# Side chains at a minibinder interface with a VRR-NUC protein

Our target was a VRR-NUC domain-containing protein from Gemmiger sp. The site lay mostly toward its C-terminal end, where a helix, a strand and nearby loops presented a mix of hydrophobic and charged residues.

Here is the target sequence: MPELKTLHFDLSKETGHQQAVIAWAAQPTVRHRWPELALLYHVENERQCTAAQGAARKRMGVKKGVPDLCLPVQRGGYAGLYLEMKRPGGHVREEQHWWLEHLDMQGYCTAVCYGWEQARDRLIAYMEMDREREH

And here is the starting minibinder, 75 residues long: QSELFKVFRRFMASEAAQTYLNASEKIAIIKRLKELSKAGDRKKIDKLLKKVEKKGAKANASGGKPFNISEADLQ

The predicted pose of the binder on its target:
């Protein structure tokens, strides 16, 4: 596996870990091995903002607790993968549990990842499952 | 293929796959499950999945550290 330089990621923070896994998934060697990682994206969710900004984001459909990352790639009979990012030592909020449970019920693979390496490892395992082929 | 996907889903839903196994171990187990599925060896598939589930449940119940899946476990 290619090693990721951690030069610009604040790994004391959840956002730094999220940035690290996104950077890992964008590496050319990783992308050549698993081209569909190009579809990995951040789902807009909670953040600190003014009341006016929050109202505007809500009007655009932003929801509390939606998992941080989505890979809309079918593998192993799953419709896709959702990941909730946490820094080591973080905790999962009630809204996040609700989303993870309900996405699981809809046939999505889900995980809570404490640190970017757990997210990387989950993505690798997911991509190693077979695609569904019906043709 | 439908049976293979059920096997994958059982593995990916396990506590071991969610929390305790590293990438190398997950890849090895997935590869082994593919091999056993192609061979039609349902007994070995069930044995491997039960072992993974048992080790993951034990680790989770103890609040313990990640555990390893050995080459013997994959047989």
């Amino acid at each position: 596996m290619p090693e990721l330089k951690t030069l610009h990621f604040d790994l004391s923070k959840e956002t730094g870990h999220q940035q690290a896994v996104i950077a890992w998934a964008a590496q050319p060697t990783v992308r050549h091995r698993w081209p569909e990682l190009a579809l990995l994206y951040h789902v807009e969710n909670e953040r600190q903002c003014t009341a006016a900004q929050g109202a505007a984001r809500k009007r655009m459909g932003v929801k509390k607790g939606v998992p941080d990352l989505c890979l809309p790639v079918q593998r192993g009979g799953y419709a896709g993968l959702y990941l909730e990012m946490k820094r080591p030592g973080g905790h999962v909020r009630e809204e996040q549990h609700w989303w993870l449970e309900h996405l699981d019920m809809q046939g999505y693979c889900t995980a809570v990842c404490y640190g970017w390496e757990q997210a990387r490892d989950r993505l690798i395992a997911y991509m190693e499952m077979d695609r569904e082929r019906e043709h | 293929q439908s049976e293979l996907f059920k096997v994958f889903r059982r593995f990916m839903a396990s506590e071991a796959a969610q929390t305790y196994l590293n990438a190398s171990e997950k890849i090895a187990i997935i590869k082994r499950l593919k091999e056993l599925s192609k061979a039609g060896d349902r007994k070995k598939i069930d044995k491997l999945l039960k072992k993974v589930e048992k080790k993951g449940a034990k680790a989770n119940a103890s609040g313990g550290k990640p555990f390893n899946i050995s080459e013997a476990d994959l047989q």

Every structure and every verdict on binding here came from computation, and none from experiment.

Let me walk you around the starting complex. On binder helix 1, F5, F8 and R9 faced the target loops around G76 to Y78 and M129 to E132, while binder M12 reached in among target Y78, C109, R122, A125 and M129. On binder helix 2, A23, K26, I27 and I30 lay along the target helix, and binder K34 met target E128 and D130. A script chose the substitutions, making each variant from the best design so far, which I will call the reference.

## Helix 1 and the target loops

The first variant, F5->R, was predicted to impair binding. The phenylalanine had rested against target G76, G77 and E132, and with arginine the model could not place the binder reliably. Glycines leave the backbone exposed, and a flat ring may cover such a surface better than a flexible, charged chain.

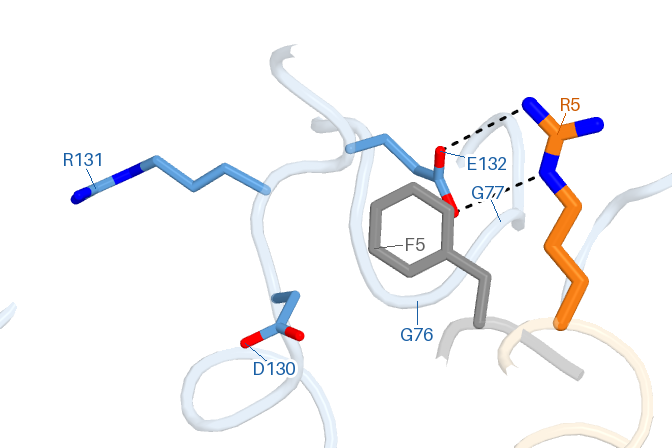
F5->R is shown near target G76, G77 and E132, with the old side chain gray, the new one orange and target residues blue. Throughout, dashed lines are the polar contacts of just the one model drawn; the description keeps to bonds found in a majority of the models.

M12->L + Q18->Y + K34->T also underperformed in silico. Binder M12 had been nestled among target side chains, with its backbone hydrogen-bonded to target R122. The binder's loop residue Q18 had only grazed target T110 and R122, while its K34 had made a hydrogen bond to the target E128 backbone and a salt bridge with D130. Threonine cannot make that bridge, and branched leucine might fit differently from methionine, but no dependable complex emerged and I cannot single out a cause.

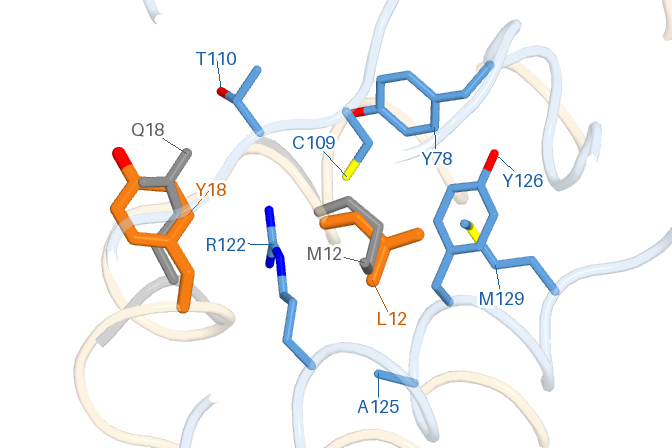
M12->L + Q18->Y is laid onto the reference pose, near target Y78, C109, T110, R122 and M129.

With F5->E + M12->L + A23->V, the design was predicted to bind more weakly. Besides changing F5 and M12 on helix 1, this enlarged the helix 2 alanine that had sat against target D121 and I124. The binder's position became uncertain. A glutamate near target E132 could be repelled, and valine could crowd the target helix, though neither effect was isolated.

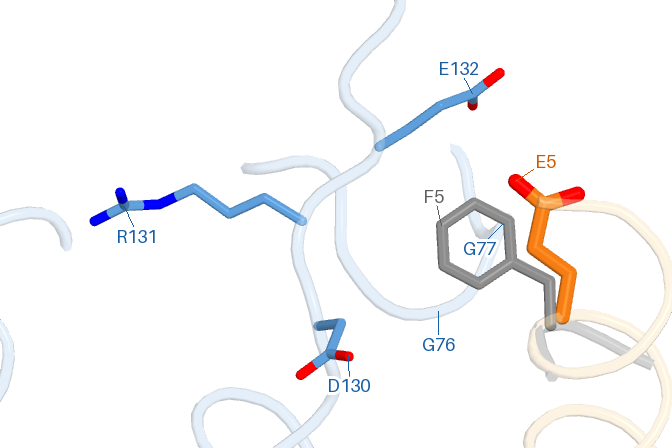
F5->E is overlaid on the reference pose beside target G76, G77, D130 and E132.

F8->H was expected to reduce affinity. This helix 1 phenylalanine had touched target G76, M129 and D130, and the histidine variant found no settled placement. Histidine keeps a ring but is smaller and more polar, so it probably made a poorer partner for the target methionine.

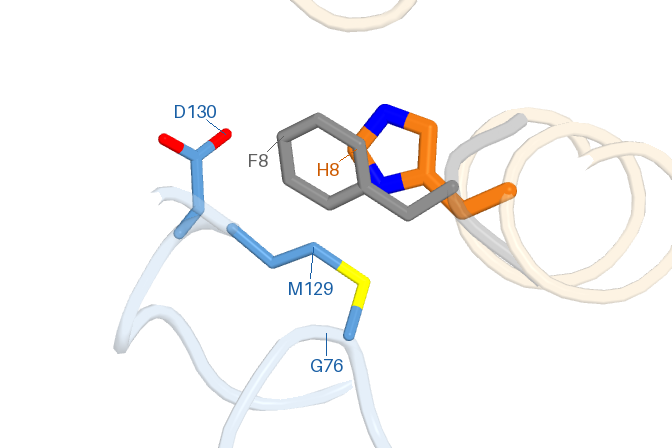
F8->H appears with target G76, M129 and D130.

Next, F5->E + V7->D + D73->A was less likely to bind, by the model. Neither V7 on helix 1 nor D73 in a binder loop had held a steady contact with the target. That makes the lost F5 ring the natural suspect, but the predicted complex was unreliable, and aspartate might also have destabilized the helix.

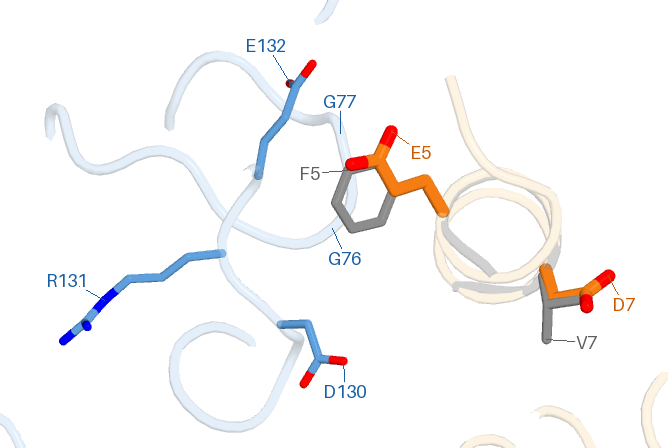
F5->E + V7->D is superimposed on the reference pose, with target G76, G77 and D130 to E132.

Q1->M + F5->E + R9->S was likewise predicted to impair binding. Binder Q1 had only brushed target E132 and R133, whereas binder R9 had hydrogen-bonded to the backbone of target G77 and leaned on Y78. Serine is probably too short for that job. With F5 gone as well and no trustworthy docking, the effects could not be separated. The starting design remained the reference.

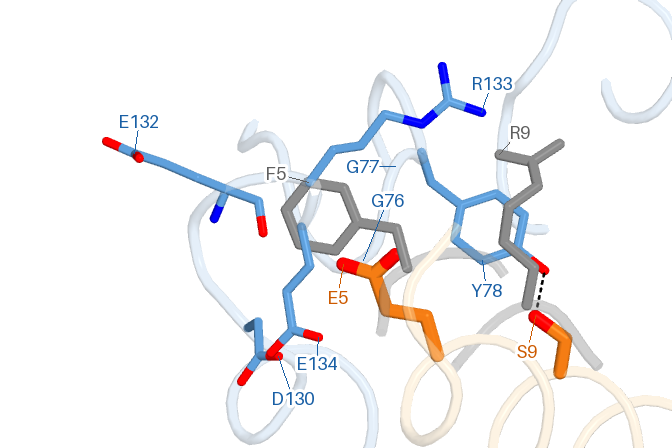
F5->E + R9->S is shown beside target G76, G77, Y78 and E132.

## Polar contacts around the site

E15->Q was predicted to improve binding greatly, and this variant became the reference. The glutamate on helix 1 had lacked a steady partner, but glutamine hydrogen-bonded to target R122. Elsewhere, binder R9 gained a hydrogen bond to the target G76 backbone, binder M12 reached target Y126, and binder Q18 settled against target R122.

You might have expected glutamate to suit an arginine better. One possible explanation is that a neutral amide is easier to withdraw from water, especially near a site with several acidic residues of its own.

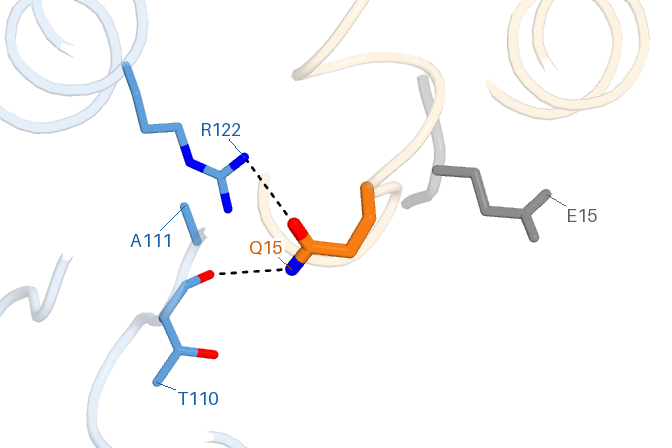
E15->Q is shown with target T110, A111 and R122.

K34->R was expected to enhance affinity, and it was carried forward alongside Q15. Like the lysine, this helix 2 arginine hydrogen-bonded to the target E128 backbone and formed a salt bridge with D130, although the lysine's close packing against D130 was gone. So the contacts alone did not explain the gain. Arginine's broad guanidinium group may have served both partners with better geometry.

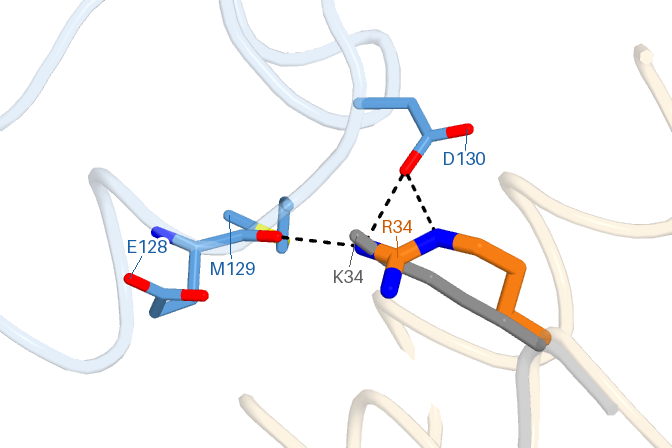
K34->R appears beside target E128, M129 and D130.

R9->Q, on helix 1, was predicted to bind far more weakly. The arginine had bonded to the backbone of target G76 and lain against Y78, and with glutamine no convincing complex formed. Glutamine can still donate hydrogen bonds, so I would infer that reach or positive charge mattered, which also fits the earlier variant with serine here.

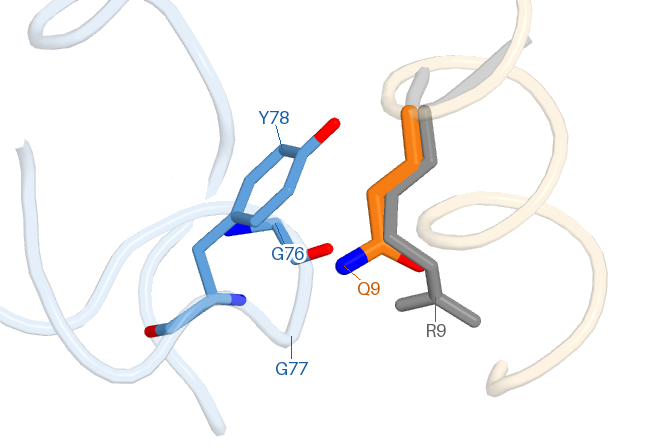
R9->Q is laid onto the reference pose next to target G76, G77 and Y78.

## Helix 2, the connecting loop and the patch around target M129

K26->L underperformed in silico. On helix 2, the lysine had touched target A125, and leucine touched both A125 and D121. Binder R34 also drew against target D130. Over on helix 1, however, R9 lost its hydrogen bond to target G76, and M12 lost contact with target Y78. A local gain may have come at the expense of the other helix's fit.

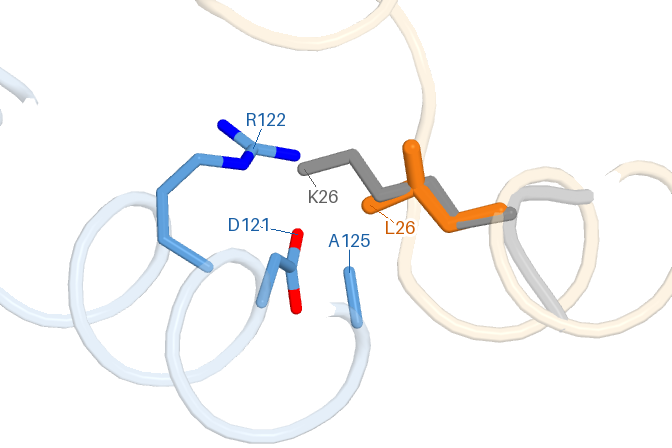
K26->L is shown against target D121, R122 and A125.

A17->K made the design far less likely to bind, by the model. This alanine, in the loop between the binder helices, had no steady target contact, yet the variant could not be docked with any certainty. The contacts did not explain this, though a change in loop shape is conceivable.

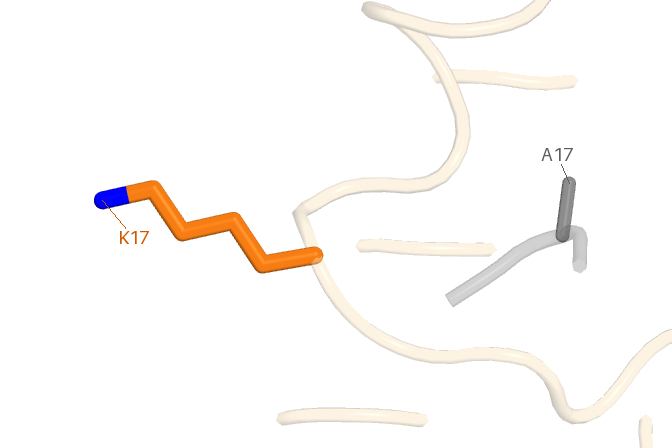
A17->K is overlaid on the reference pose, with no target residue close enough to draw.

F8->L was expected to reduce affinity sharply. In the reference, this helix 1 ring lay against target M129 and D130, and leucine left the binder's placement in doubt. Recall that histidine also fared poorly here. Neither a small polar ring nor an aliphatic chain sufficed, which suggests a need for phenylalanine's broad, nonpolar face.

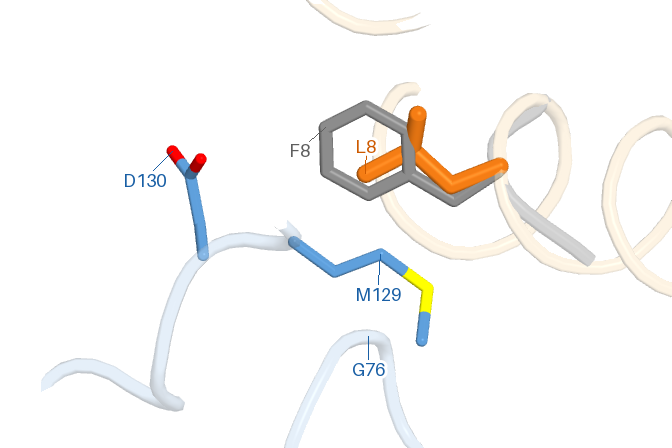
F8->L is superimposed on the reference pose near target G76, M129 and D130.

R34->Y was predicted to impair binding severely. The helix 2 arginine had engaged the target E128 backbone and the charge of D130, and the tyrosine variant gave no reliable arrangement. Tyrosine offers bulk and a hydroxyl, but it lacks the positive charge that this acidic patch seemed to favor.

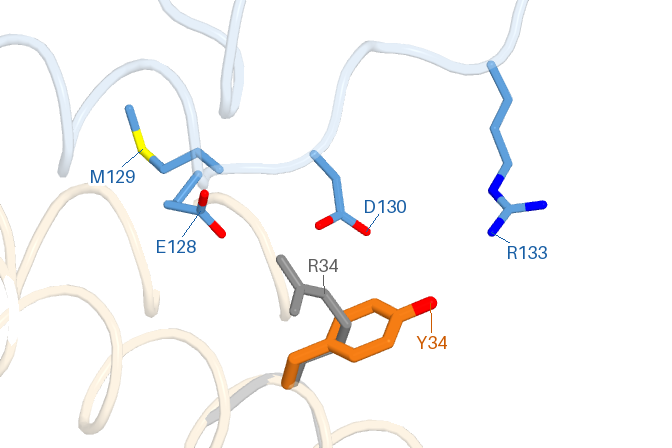
R34->Y is laid onto the reference pose beside target E128, M129, D130 and R133.

The K26->Q variant was predicted to bind more weakly. Glutamine kept the lysine's contact with target A125, and binder R34 gained packing against target D130, but binder Q18 came away from target R122. Removing a positive charge near target D121 might have cost something here and with leucine, although the lysine had shown no salt bridge.

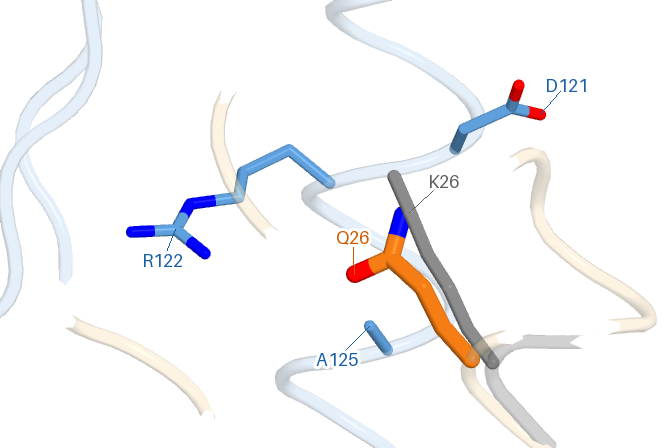
K26->Q appears with target D121, R122 and A125.

I27->K underperformed in silico by a wide margin. The helix 2 isoleucine had fitted against target I124 and E128. Lysine held no steady contact, and the binder adopted a different pose. You could imagine lysine pairing with target E128, but hydrophobic contact with I124 was apparently worth more.

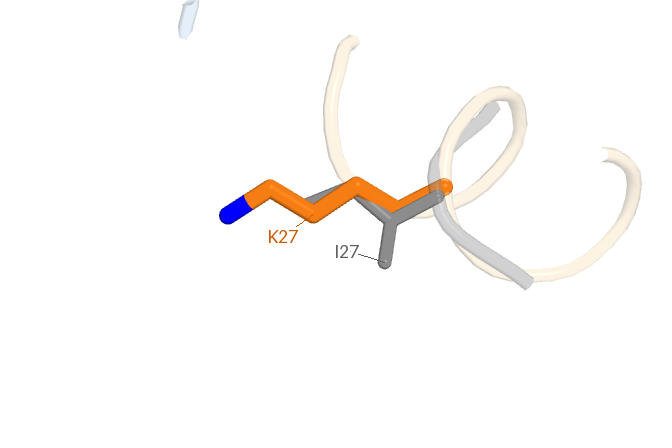
I27->K is shown with the old binder laid onto the new pose and no target residue near enough to draw.

A17->K + T19->S + K26->L was predicted to bind more tightly, and all three substitutions joined the reference. In the binder loop, K17 now skimmed target V112 and Y114, where alanine had made no steady contact. Binder S19 lightly touched target Q118, as threonine had, and also R122. Binder L26 again added target D121 to the contact with A125.

Their neighbors changed too. Binder A16 gained a backbone-to-backbone hydrogen bond with V112 on the target strand, the backbone of binder Q15 bonded to target R122, and binder Q18 traded target R122 for Y114. Meanwhile, binder R9 lost its bond to target G76, and binder M12 left target Y126.

Notice that A17->K and K26->L had each underperformed alone. Perhaps serine let the loop settle against the strand in a way that accommodated them, but T19->S was never tried by itself, so the credit belongs to the combination.

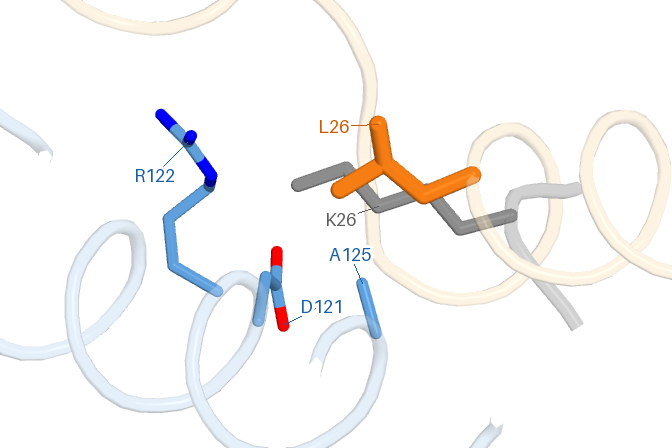
K26->L is shown beside target D121, R122 and A125.

R34->L was expected to reduce affinity greatly. In the new reference, the arginine formed salt bridges with target E128 and D130 and kept its hydrogen bond to the E128 backbone, whereas leucine found no steady partner. Helix 1 contacts shifted as well: binder F5 left target G76, D130 and E132 for Y78, binder F8 picked up target G76, and binder R9 formed a salt bridge with target D104. These did not compensate. As with tyrosine, the loss of a charged anchor seemed the likeliest cause.

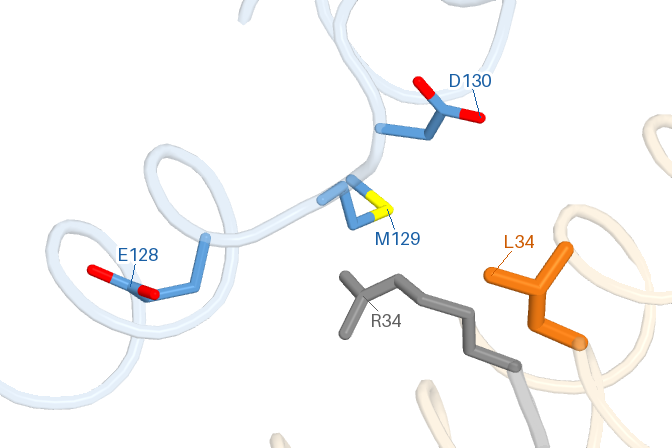
R34->L appears next to target E128, M129 and D130.

## The whole interface

The best design overall carried E15->Q + A17->K + T19->S + K26->L + K34->R. It far outperformed the starting design in silico, and its interface was predicted with confidence.

Here is its sequence: QSELFKVFRRFMASQAKQSYLNASELIAIIKRLRELSKAGDRKKIDKLLKKVEKKGAKANASGGKPFNISEADLQ

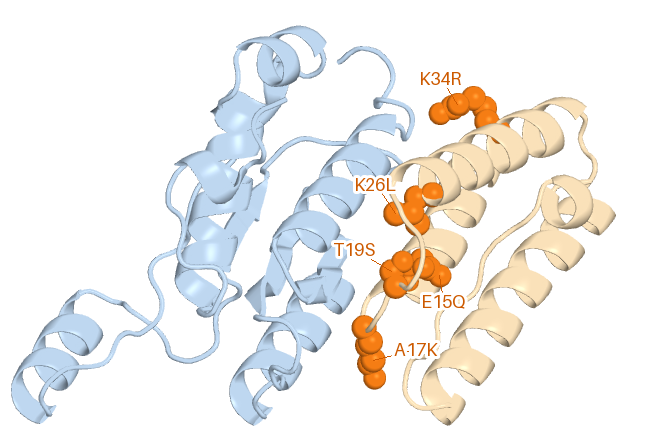
The whole final complex is shown with the target pale blue, the binder pale orange and the side chains that differ from the start as orange spheres.

So what did this target want from a binder? On helix 1, the predictions favored phenylalanine at position 5, over target G76 and G77, and at position 8, against target M129. They favored arginine at 9, beside target Y78, and neutral glutamine over glutamate at 15, near target R122. Methionine at 12 sat among target Y78, C109 and M129, although it was never changed alone.

In the connecting loop, the predictions favored K17 and S19 together with L26 on helix 2, a set that came with backbone pairing to the target strand. Along helix 2, they favored hydrophobic isoleucine at 27, against target I124, and a positive charge at 34, preferably arginine, facing target E128 and D130. Binder A23 and I30 completed that face, but their individual roles went untested.

By these predictions, the things to avoid were a charge at binder position 5, smaller side chains at 8 or 9, lysine at 27, an uncharged residue at 34, and taking K17 or L26 without the rest of their combination.